Side-chain requirements of a minibinder against a ubiquinone biosynthesis O-methyltransferase

A protein surface made largely of strands and loops poses a mixed chemical problem. Its nonpolar side chains favor burial, whereas its charged groups, hydroxyls and backbone amides give up water at a cost unless they find new partners. The site considered here, on the ubiquinone biosynthesis O-methyltransferase of Teretinema zuelzerae, presented all of these groups to a 63-residue minibinder.

Target sequence, which may be one domain of the enzyme: MGPGTRVLDVACGTGVLFEDYLAHGVAEVVGVDISPEMVRIARRKYPQSHVSVLCADVEEISFAQPFDSVVVYNAFPHFTNPARLVAHLAGLLAPGGSLCIAHGMSRQALLRHHESRPSTVSQPLPELQQVTALLHPYFRVSTAVSDEEKFIAAGVRLPG

Starting binder sequence: MAKIVFLGPARRRYEGRDYIVSAFRLPDGRIVYAFARLADPGAPYELVDPDEEFNPDLDFRLA

Predicted structure:
């Protein structure tokens, strides 16, 4: 994630990751959250012209331009149909774009993980296997880590 | 299944000031603007049809 990228933050809350996106010089940040209160807070915190925060169900709205990066941070377990969500998000990404699903870890730990590329995939747990199975139709899985401290499942959008 | 489409941020001028708005296409094809805020110097581009009337006191709601 860096200069020139368009980022979608799904269920973005008050924008807890937005300062990190901005520090990486991304071209555009779009946050989506169903909570009007969260959106109102995020909009006040991030008035920058290239930051947009939408109060919507991400599955109920379309986007005119594809994203280069989609992030689901501390939110994935709240979606009742994760297969439908993953399919929808895959459709929002440009080919070669990335989806990152992460939870159970601090913002600092997540940022460190984005800066390094793990050379080894941890032994899968059942939850990790379920999520990576949802990714396989649309993504080449690039990261799959689950332990007591973190969950990360990430992939690169396949062509087509 | 026509959905509302987020078109991106847009820059609109009103009464001598620039605003950043969120632009949307409705299922019927109309383009609406919402969530106006004063633009930073050098704020980005107009997205779409400049003939659409803009008033920052009129705000479109998604729901």
């Amino acid at each position: 994630m860096g200069p020139g990228t368009r980022v979608l933050d799904v269920a973005c809350g008050t924008g807890v990751l937005f300062e990190d996106y901005l520090a990486h010089g991304v071209a555009e940040v779009v946050g989506v959250d169903i909570s009007p209160e969260m959106v109102r807070i995020a909009r006040r915190k991030y008035p920058q012209s290239h930051v947009s925060v939408l109060c919507a169900d991400v599955e109920e709205i379309s986007f005119a331009q594809p994203f280069d990066s989609v992030v689901v941070y501390n939110a994935f377990p709240h979606f009742t149909n994760p297969a439908r969500l993953v399919a929808h998000l895959a459709g929002l990404l440009a080919p070669g774009g990335s989806l990152c699903i992460a939870h159970g870890m601090s913002r600092q730990a997540l940022l460190r993980h984005h800066e390094s590329r793990p050379s080894t995939v941890s032994q899968p747990l059942p939850e990790l296997q379920q999520v990576t199975a949802l990714l396989h139709p649309y993504f080449r899985v690039s990261t799959a880590v689950s332990d007591e401290e973190k969950f990360i499942a990430a992939g690169v959008r396949l062509p087509g | 299944m026509a959905k509302i489409v987020f078109l991106g941020p847009a820059r609109r001028r009103y009464e001598g000031r620039d605003y950043i708005v969120s632009a949307f296409r409705l299922p019927d094809g109309r383009i609406v603007y919402a969530f106006a805020r004063l633009a930073d110097p050098g704020a980005p581009y107009e997205l779409v049809d400049p003939d659409e009337e803009f008033n920052p006191d009129l705000d479109f709601r998604l729901a």

All structures and changes in binding were computed predictions, not measurements. A script chose the substitutions and applied each set to the best design so far.

1. The first design carried F6Y, in the binder's first strand. Phe6 lay against target Val30, Ser52, Leu54 and Phe63, and its backbone was hydrogen-bonded to those of target Ser62 and Ala64. As modelled, the substitution appeared to impair binding, and the starting design was retained. Tyr6 could not be placed reliably, but one possible reason was the cost of burying a hydroxyl among mostly nonpolar groups.

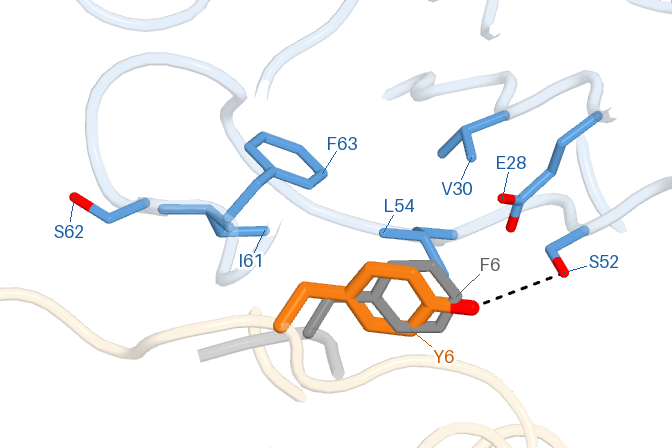
F6Y near target Val30, Ser52, Leu54 and Phe63, with the old side chain in gray, the new one in orange and target residues in blue. These views use one predicted model apiece and draw its polar contacts as dashes; a bond that most other predictions lack is treated as absent in the text.

2. L7S changed the next residue of that strand, where Leu7 only grazed target Ala64. Relative to the starting design, it lowered predicted affinity sharply and was discarded. No dependable bound arrangement emerged. So marginal a contact did not explain the loss, and the leucine may instead have supported the binder's own structure.

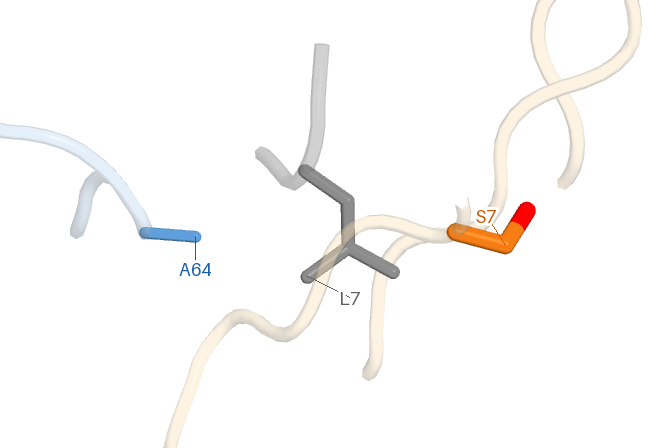
L7S beside target Ala64, with the variant superimposed on the earlier design's pose.

3. F6D put a short carboxylate in place of the ring that met target Val30, Ser52, Leu54 and Phe63. According to the prediction, it made the binder much worse at holding the target, so Phe6 stayed. The new contacts were uncertain. Aspartate presumably both removed nonpolar surface and brought a charge to a patch poorly suited to it, which would fit a heavier penalty than that of tyrosine.

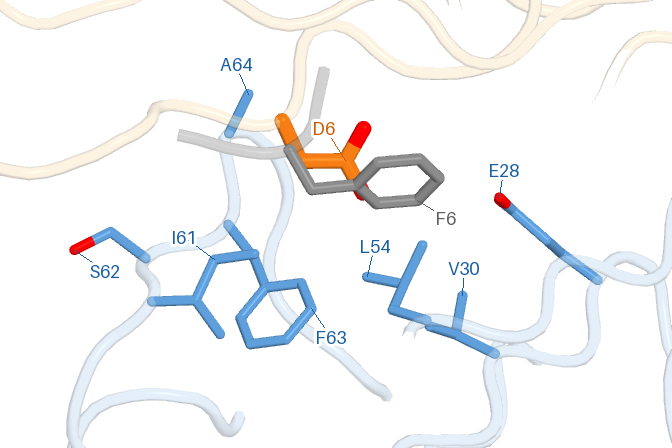
F6D overlaid on the earlier design's pose, among target residues including Val30, Leu54 and Phe63.

4. P9F replaced a first-strand proline that rested against target Glu28. Introducing it greatly reduced the binder's expected affinity, and it was not kept. The complex was too uncertain to assign contacts. Proline restricts the backbone and takes up little room, so either lost rigidity or the bulk of the phenyl ring could have been responsible.

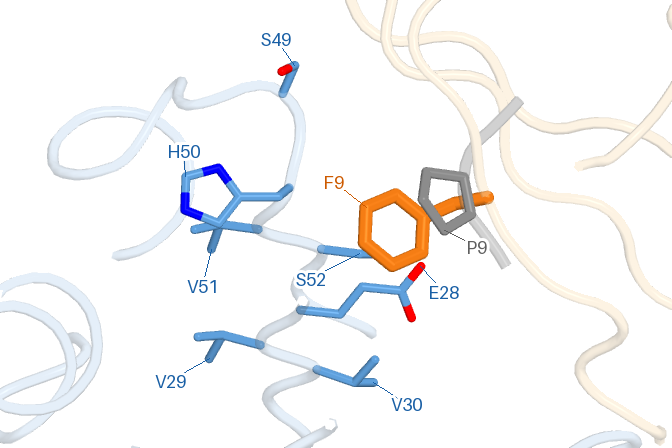
P9F with target Glu28, Val30, His50 and Ser52 among the surrounding residues.

5. F35Y added a hydroxyl to a binder loop residue whose ring lay against target Arg43. The modelled substitution appeared to weaken binding, and the starting design stood. The tyrosine's position was not established. Either ring can in principle stack on arginine, so the original contact offered no clear explanation.

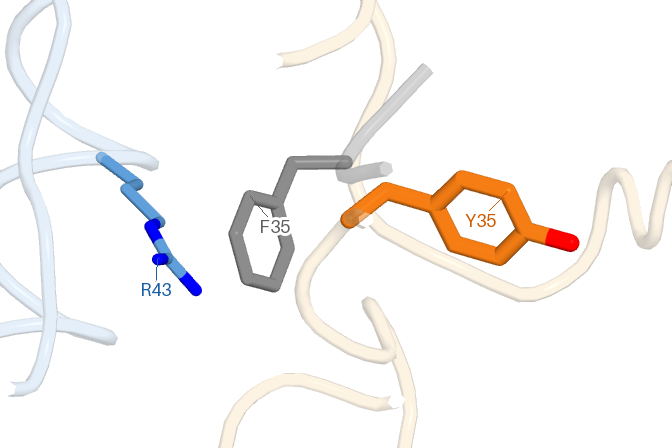
F35Y next to target Arg43.

6. L7F placed an aromatic ring at the strand position where leucine had brushed target Ala64. With the starting design as the baseline, computed affinity fell steeply, and Leu7 was retained. No trustworthy placement was obtained. Since both serine and phenylalanine fared badly, the shape of leucine probably mattered as well as its hydrophobicity.

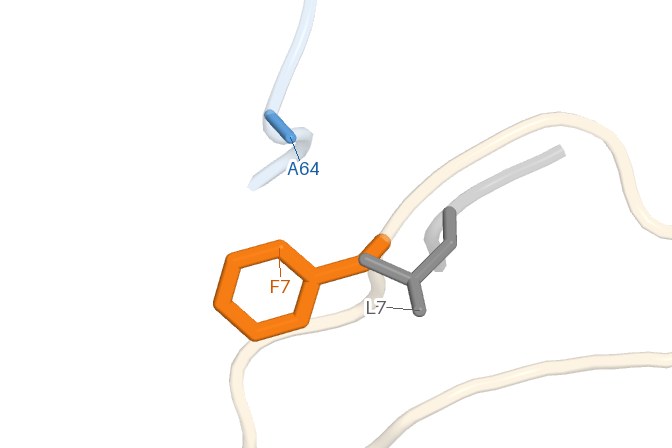
L7F next to target Ala64.

7. D40E lengthened an acidic side chain by one methylene, at a binder loop position with no persistent target contact. The binder was predicted to hold the target better, and this became the best design so far. Glu40 had no persistent contact either, which left the gain unexplained by the interface.

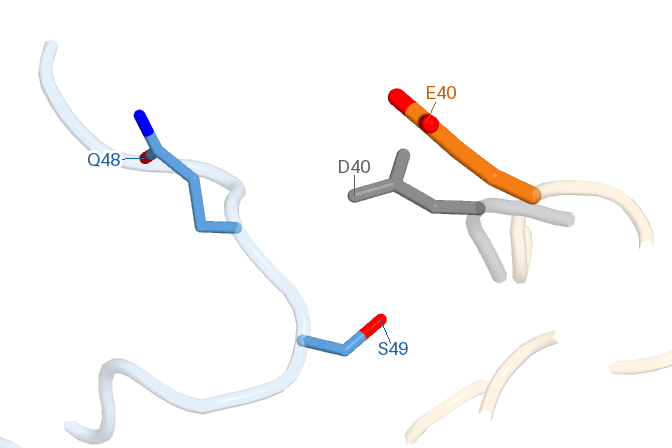
D40E with target Gln48 and Ser49.

8. F6W/G8K/F24I/F35W was made on the design carrying Glu40. Binder Phe6 had covered the target patch around Val30, Leu54 and Phe63, and Gly8 had scarcely reached target Glu28. Phe24, in the binder's second strand, had met target Leu54 and Ile61, while Phe35 had met target Arg43. Introducing the set lowered predicted affinity drastically, and none of it was carried forward. The binding geometry was unresolved, and the loss could not be assigned to any one substitution.

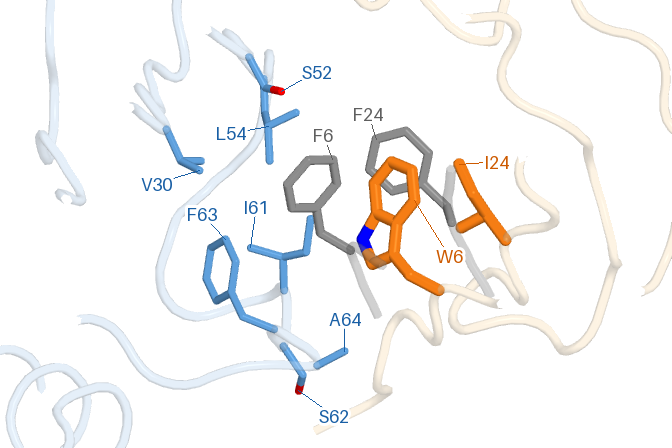
F6W and F24I superimposed on the earlier design's pose, with target Val30, Leu54, Ile61 and Phe63.

9. F35K exchanged the ring beside target Arg43 for a flexible, positively charged chain. In the model it appeared to impair binding, and it was rejected. Lys35 found no lasting partner, the binder shifted, and binder Arg37 lost its hydrogen bond to the backbone of target Val51. Repulsion between the lysine and target Arg43 was a plausible cause.

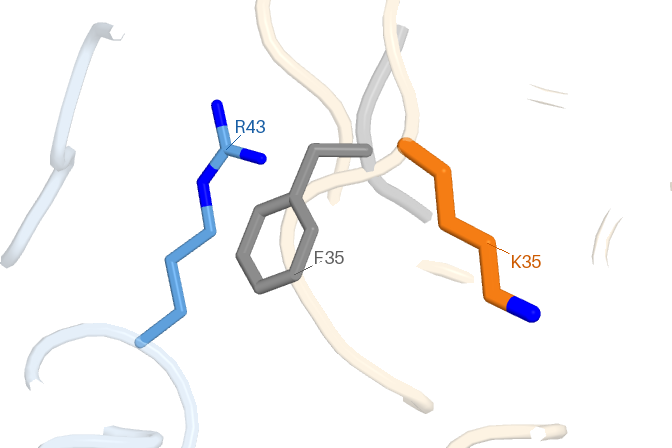
F35K and target Arg43.

10. F24M altered the second-strand residue that sat against target Leu54 and Ile61. Compared with the best design so far, it gave much lower predicted affinity, so Phe24 remained. The contacts of Met24 could not be determined. Methionine is also nonpolar, which suggested that the broad, rigid face of the ring was what suited these aliphatic neighbors.

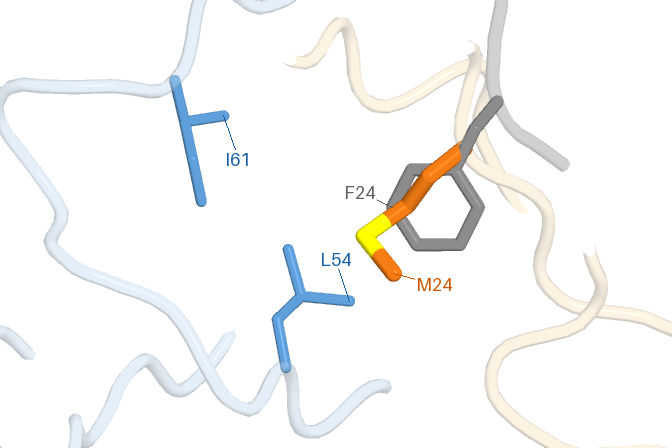
F24M with target Leu54 and Ile61.

11. L7R introduced a long, charged side chain where Leu7 made glancing contact with target Ala64. According to the prediction, the binder became far worse at holding the target, and the substitution was dropped. There was no reliable complex to inspect. Small polar, aromatic and charged replacements had now all been costly, consistent with a structural role for leucine that its target contacts did not reveal.

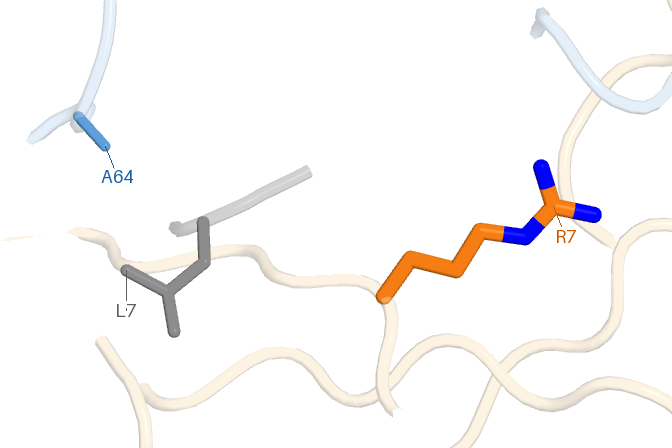
L7R laid over the earlier design's pose, near target Ala64.

12. F6L substituted a branched aliphatic group for the ring contacting target Val30, Ser52, Leu54 and Phe63. Introducing it cut the expected affinity severely, and Phe6 was again retained. The placement of Leu6 was uncertain. Together with the tyrosine and aspartate results, this implied that the patch favored the size and flat shape of an unsubstituted phenyl ring.

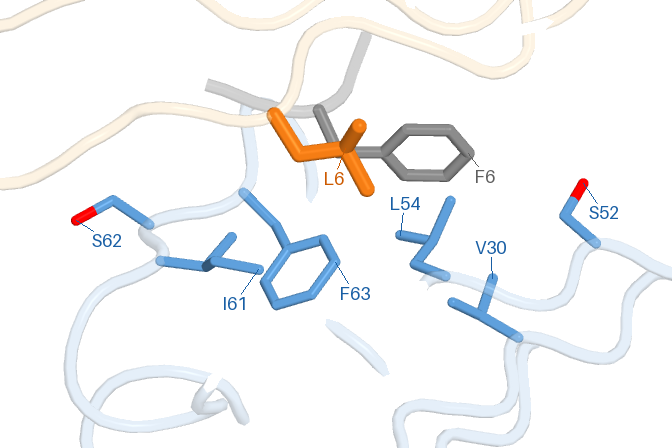
F6L among target Val30, Ser52, Leu54 and Phe63.

13. F35N placed a small, neutral amide in the loop where phenylalanine leaned on target Arg43. As modelled, it appeared to enhance binding, and it joined D40E in the best design so far. Asn35 kept the Arg43 contact and formed a hydrogen bond to the backbone of target Val53. Elsewhere, binder Leu62 gained contact with target Ala56, while binder Arg37 lost its bond to the backbone of target Pro47. The compact amide may have allowed a polar fit that the larger tyrosine and the charged lysine did not.

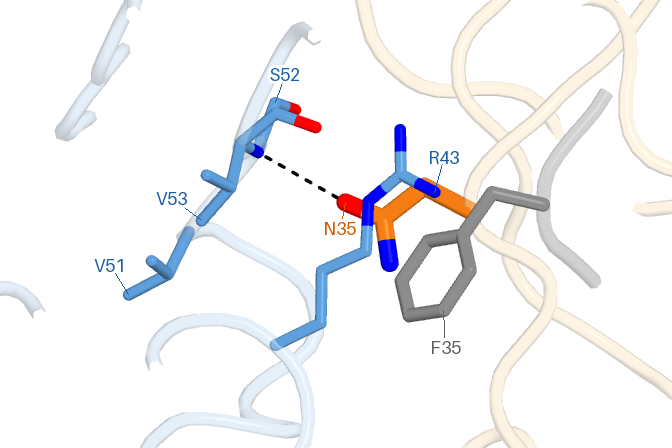
F35N with target Arg43, Val51, Ser52 and Val53.

14. E40L replaced the loop glutamate, which by this stage was hydrogen-bonded to both the backbone and the side chain of target Ser49. Against the best design so far, computed affinity dropped sharply, and Glu40 was kept. Leu40 made no sustained contact. Binder Asn35 and Arg37 also lost their bonds to the backbones of target Val53 and Ser49, respectively, and binder Tyr45 lost contact with that serine. A leucine side chain cannot form hydrogen bonds, and its introduction probably loosened the surrounding loop.

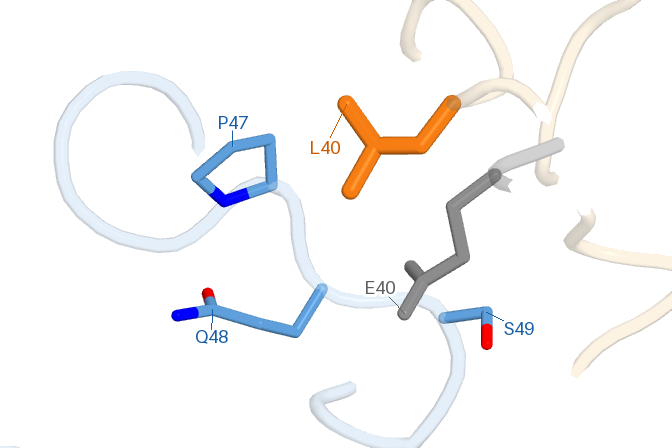
E40L with target Pro47, Gln48 and Ser49.

15. S22D changed a second-strand serine that only skimmed target Ser52 and Leu54. The prediction was that the binder held the target better, and S22D was carried forward with F35N/D40E. Asp22 lay against target Ser52 and hydrogen-bonded to it, and binder Leu62 gained contact with target Ile61. The longer carboxylate likely reached a hydroxyl that serine had not engaged. The bond from binder Asn35 to target Val53 disappeared, suggesting that it was dispensable in this setting.

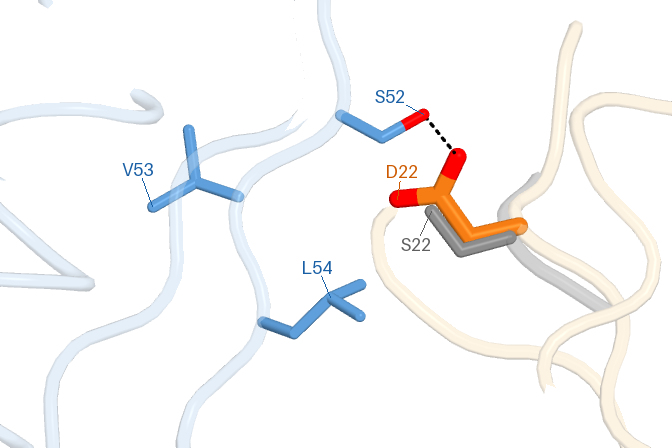
S22D with target Ser52, Val53 and Leu54.

16. A43S added a hydroxyl to a binder loop alanine in faint contact with target Ser49. Introducing it left predicted affinity about the same, and the best design so far did not change. Binder Ser43 still only grazed that serine, so the hydroxyl apparently added no useful interaction.

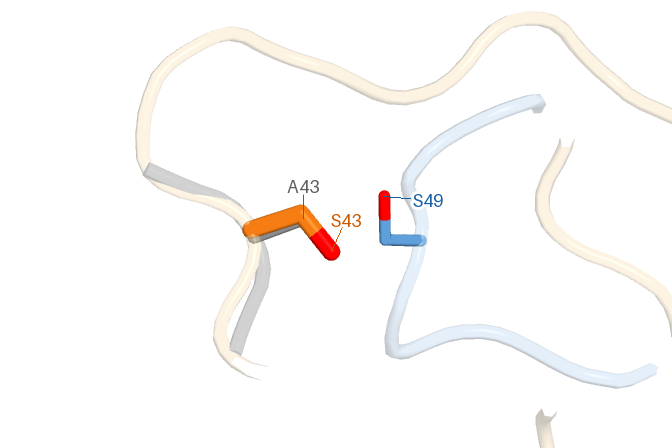
A43S beside target Ser49.

17. A10V/A43S/D49N/E53P combined that substitution with three others. Binder Ala43 had lightly touched target Ser49, while the binder's Ala10, in the first strand, and Asp49 and Glu53, in loops, had no regular target contact. The modelled combination appeared to enhance binding, and all four substitutions were adopted. Binder Ser43 now hydrogen-bonded to target Ser49, and binder Tyr45 to target Glu28, whereas Val10, Asn49 and Pro53 still lacked stable contacts. These three may have adjusted the binder's conformation, since A43S alone had been neutral, but no single substitution could be credited.

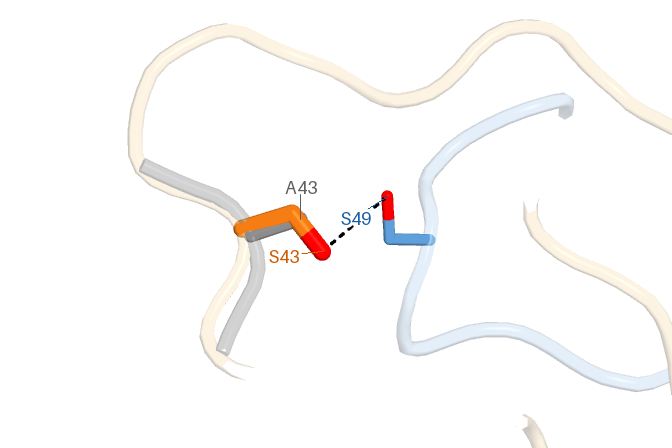
A43S, from the combined design, beside target Ser49.

18. D22V put a branched, nonpolar residue in place of the aspartate that touched and hydrogen-bonded to target Ser52. With the best design so far as the baseline, it lowered predicted affinity greatly and was rejected. Val22 hardly reached target Ser52 and Leu54. Binder Phe24 lost contact with target Ile61, binder Arg37 with target Pro47, and binder Ser43 lost its bond to target Ser49. The advantage of aspartate over both serine and valine pointed to its hydrogen bond as a help in aligning the interface.

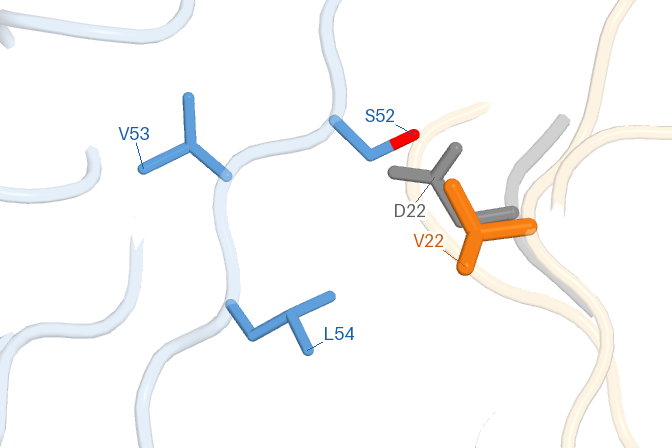
D22V with target Ser52, Val53 and Leu54.

The best design overall was design 17, which carried A10V/S22D/F35N/D40E/A43S/D49N/E53P. It was predicted to bind far better than the starting design, and its interface was modelled with confidence.

Final binder sequence: MAKIVFLGPVRRRYEGRDYIVDAFRLPDGRIVYANARLAEPGSPYELVNPDEPFNPDLDFRLA

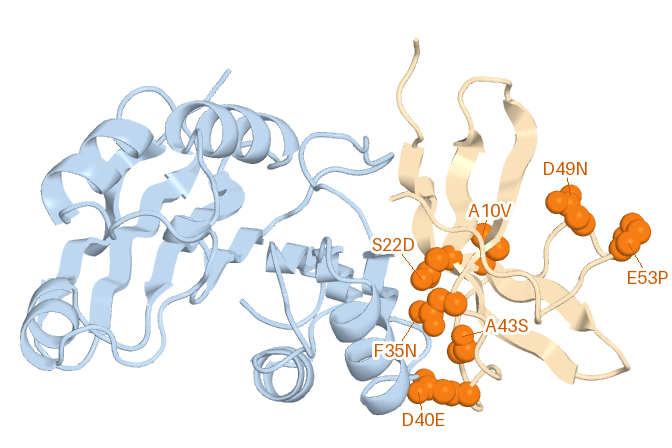
The whole final complex, with the target in pale blue, the binder in pale orange and side chains that differ from the start as orange spheres.

Taken together, the predictions favored a binder that paired its backbone with the target and covered the adjacent nonpolar surface with phenylalanine rings. Binder Ile4 and Phe6 bonded to the target backbone at Ser62 and, for Phe6, Ala64, while binder Ala63 paired with target Cys55. The Phe6 ring covered target Val30, Leu54 and Phe63, and binder Phe24 covered target Leu54 and Ile61. The binder's Leu7 and Pro9 were best retained despite their modest contacts.

Around this center, the predictions favored polar side chains on the binder: aspartate at position 22 for target Ser52, a small neutral amide at 35 beside target Arg43, and glutamate at 40 near target Gln48 and Ser49. In the final model, binder Arg37 bonded to the backbone of target Gln48, Ser49 and Val51, binder Tyr45 bonded to target Glu28, and binder Asp59 formed a salt bridge with target Arg43, although these three positions were never varied. Binder Ser43 bonded to target Ser49 only when accompanied by other substitutions. The predictions disfavored a hydroxyl, a charge or an aliphatic replacement at binder position 6, methionine at 24, tyrosine or lysine at 35, and the nonpolar replacements tried at 22 and 40.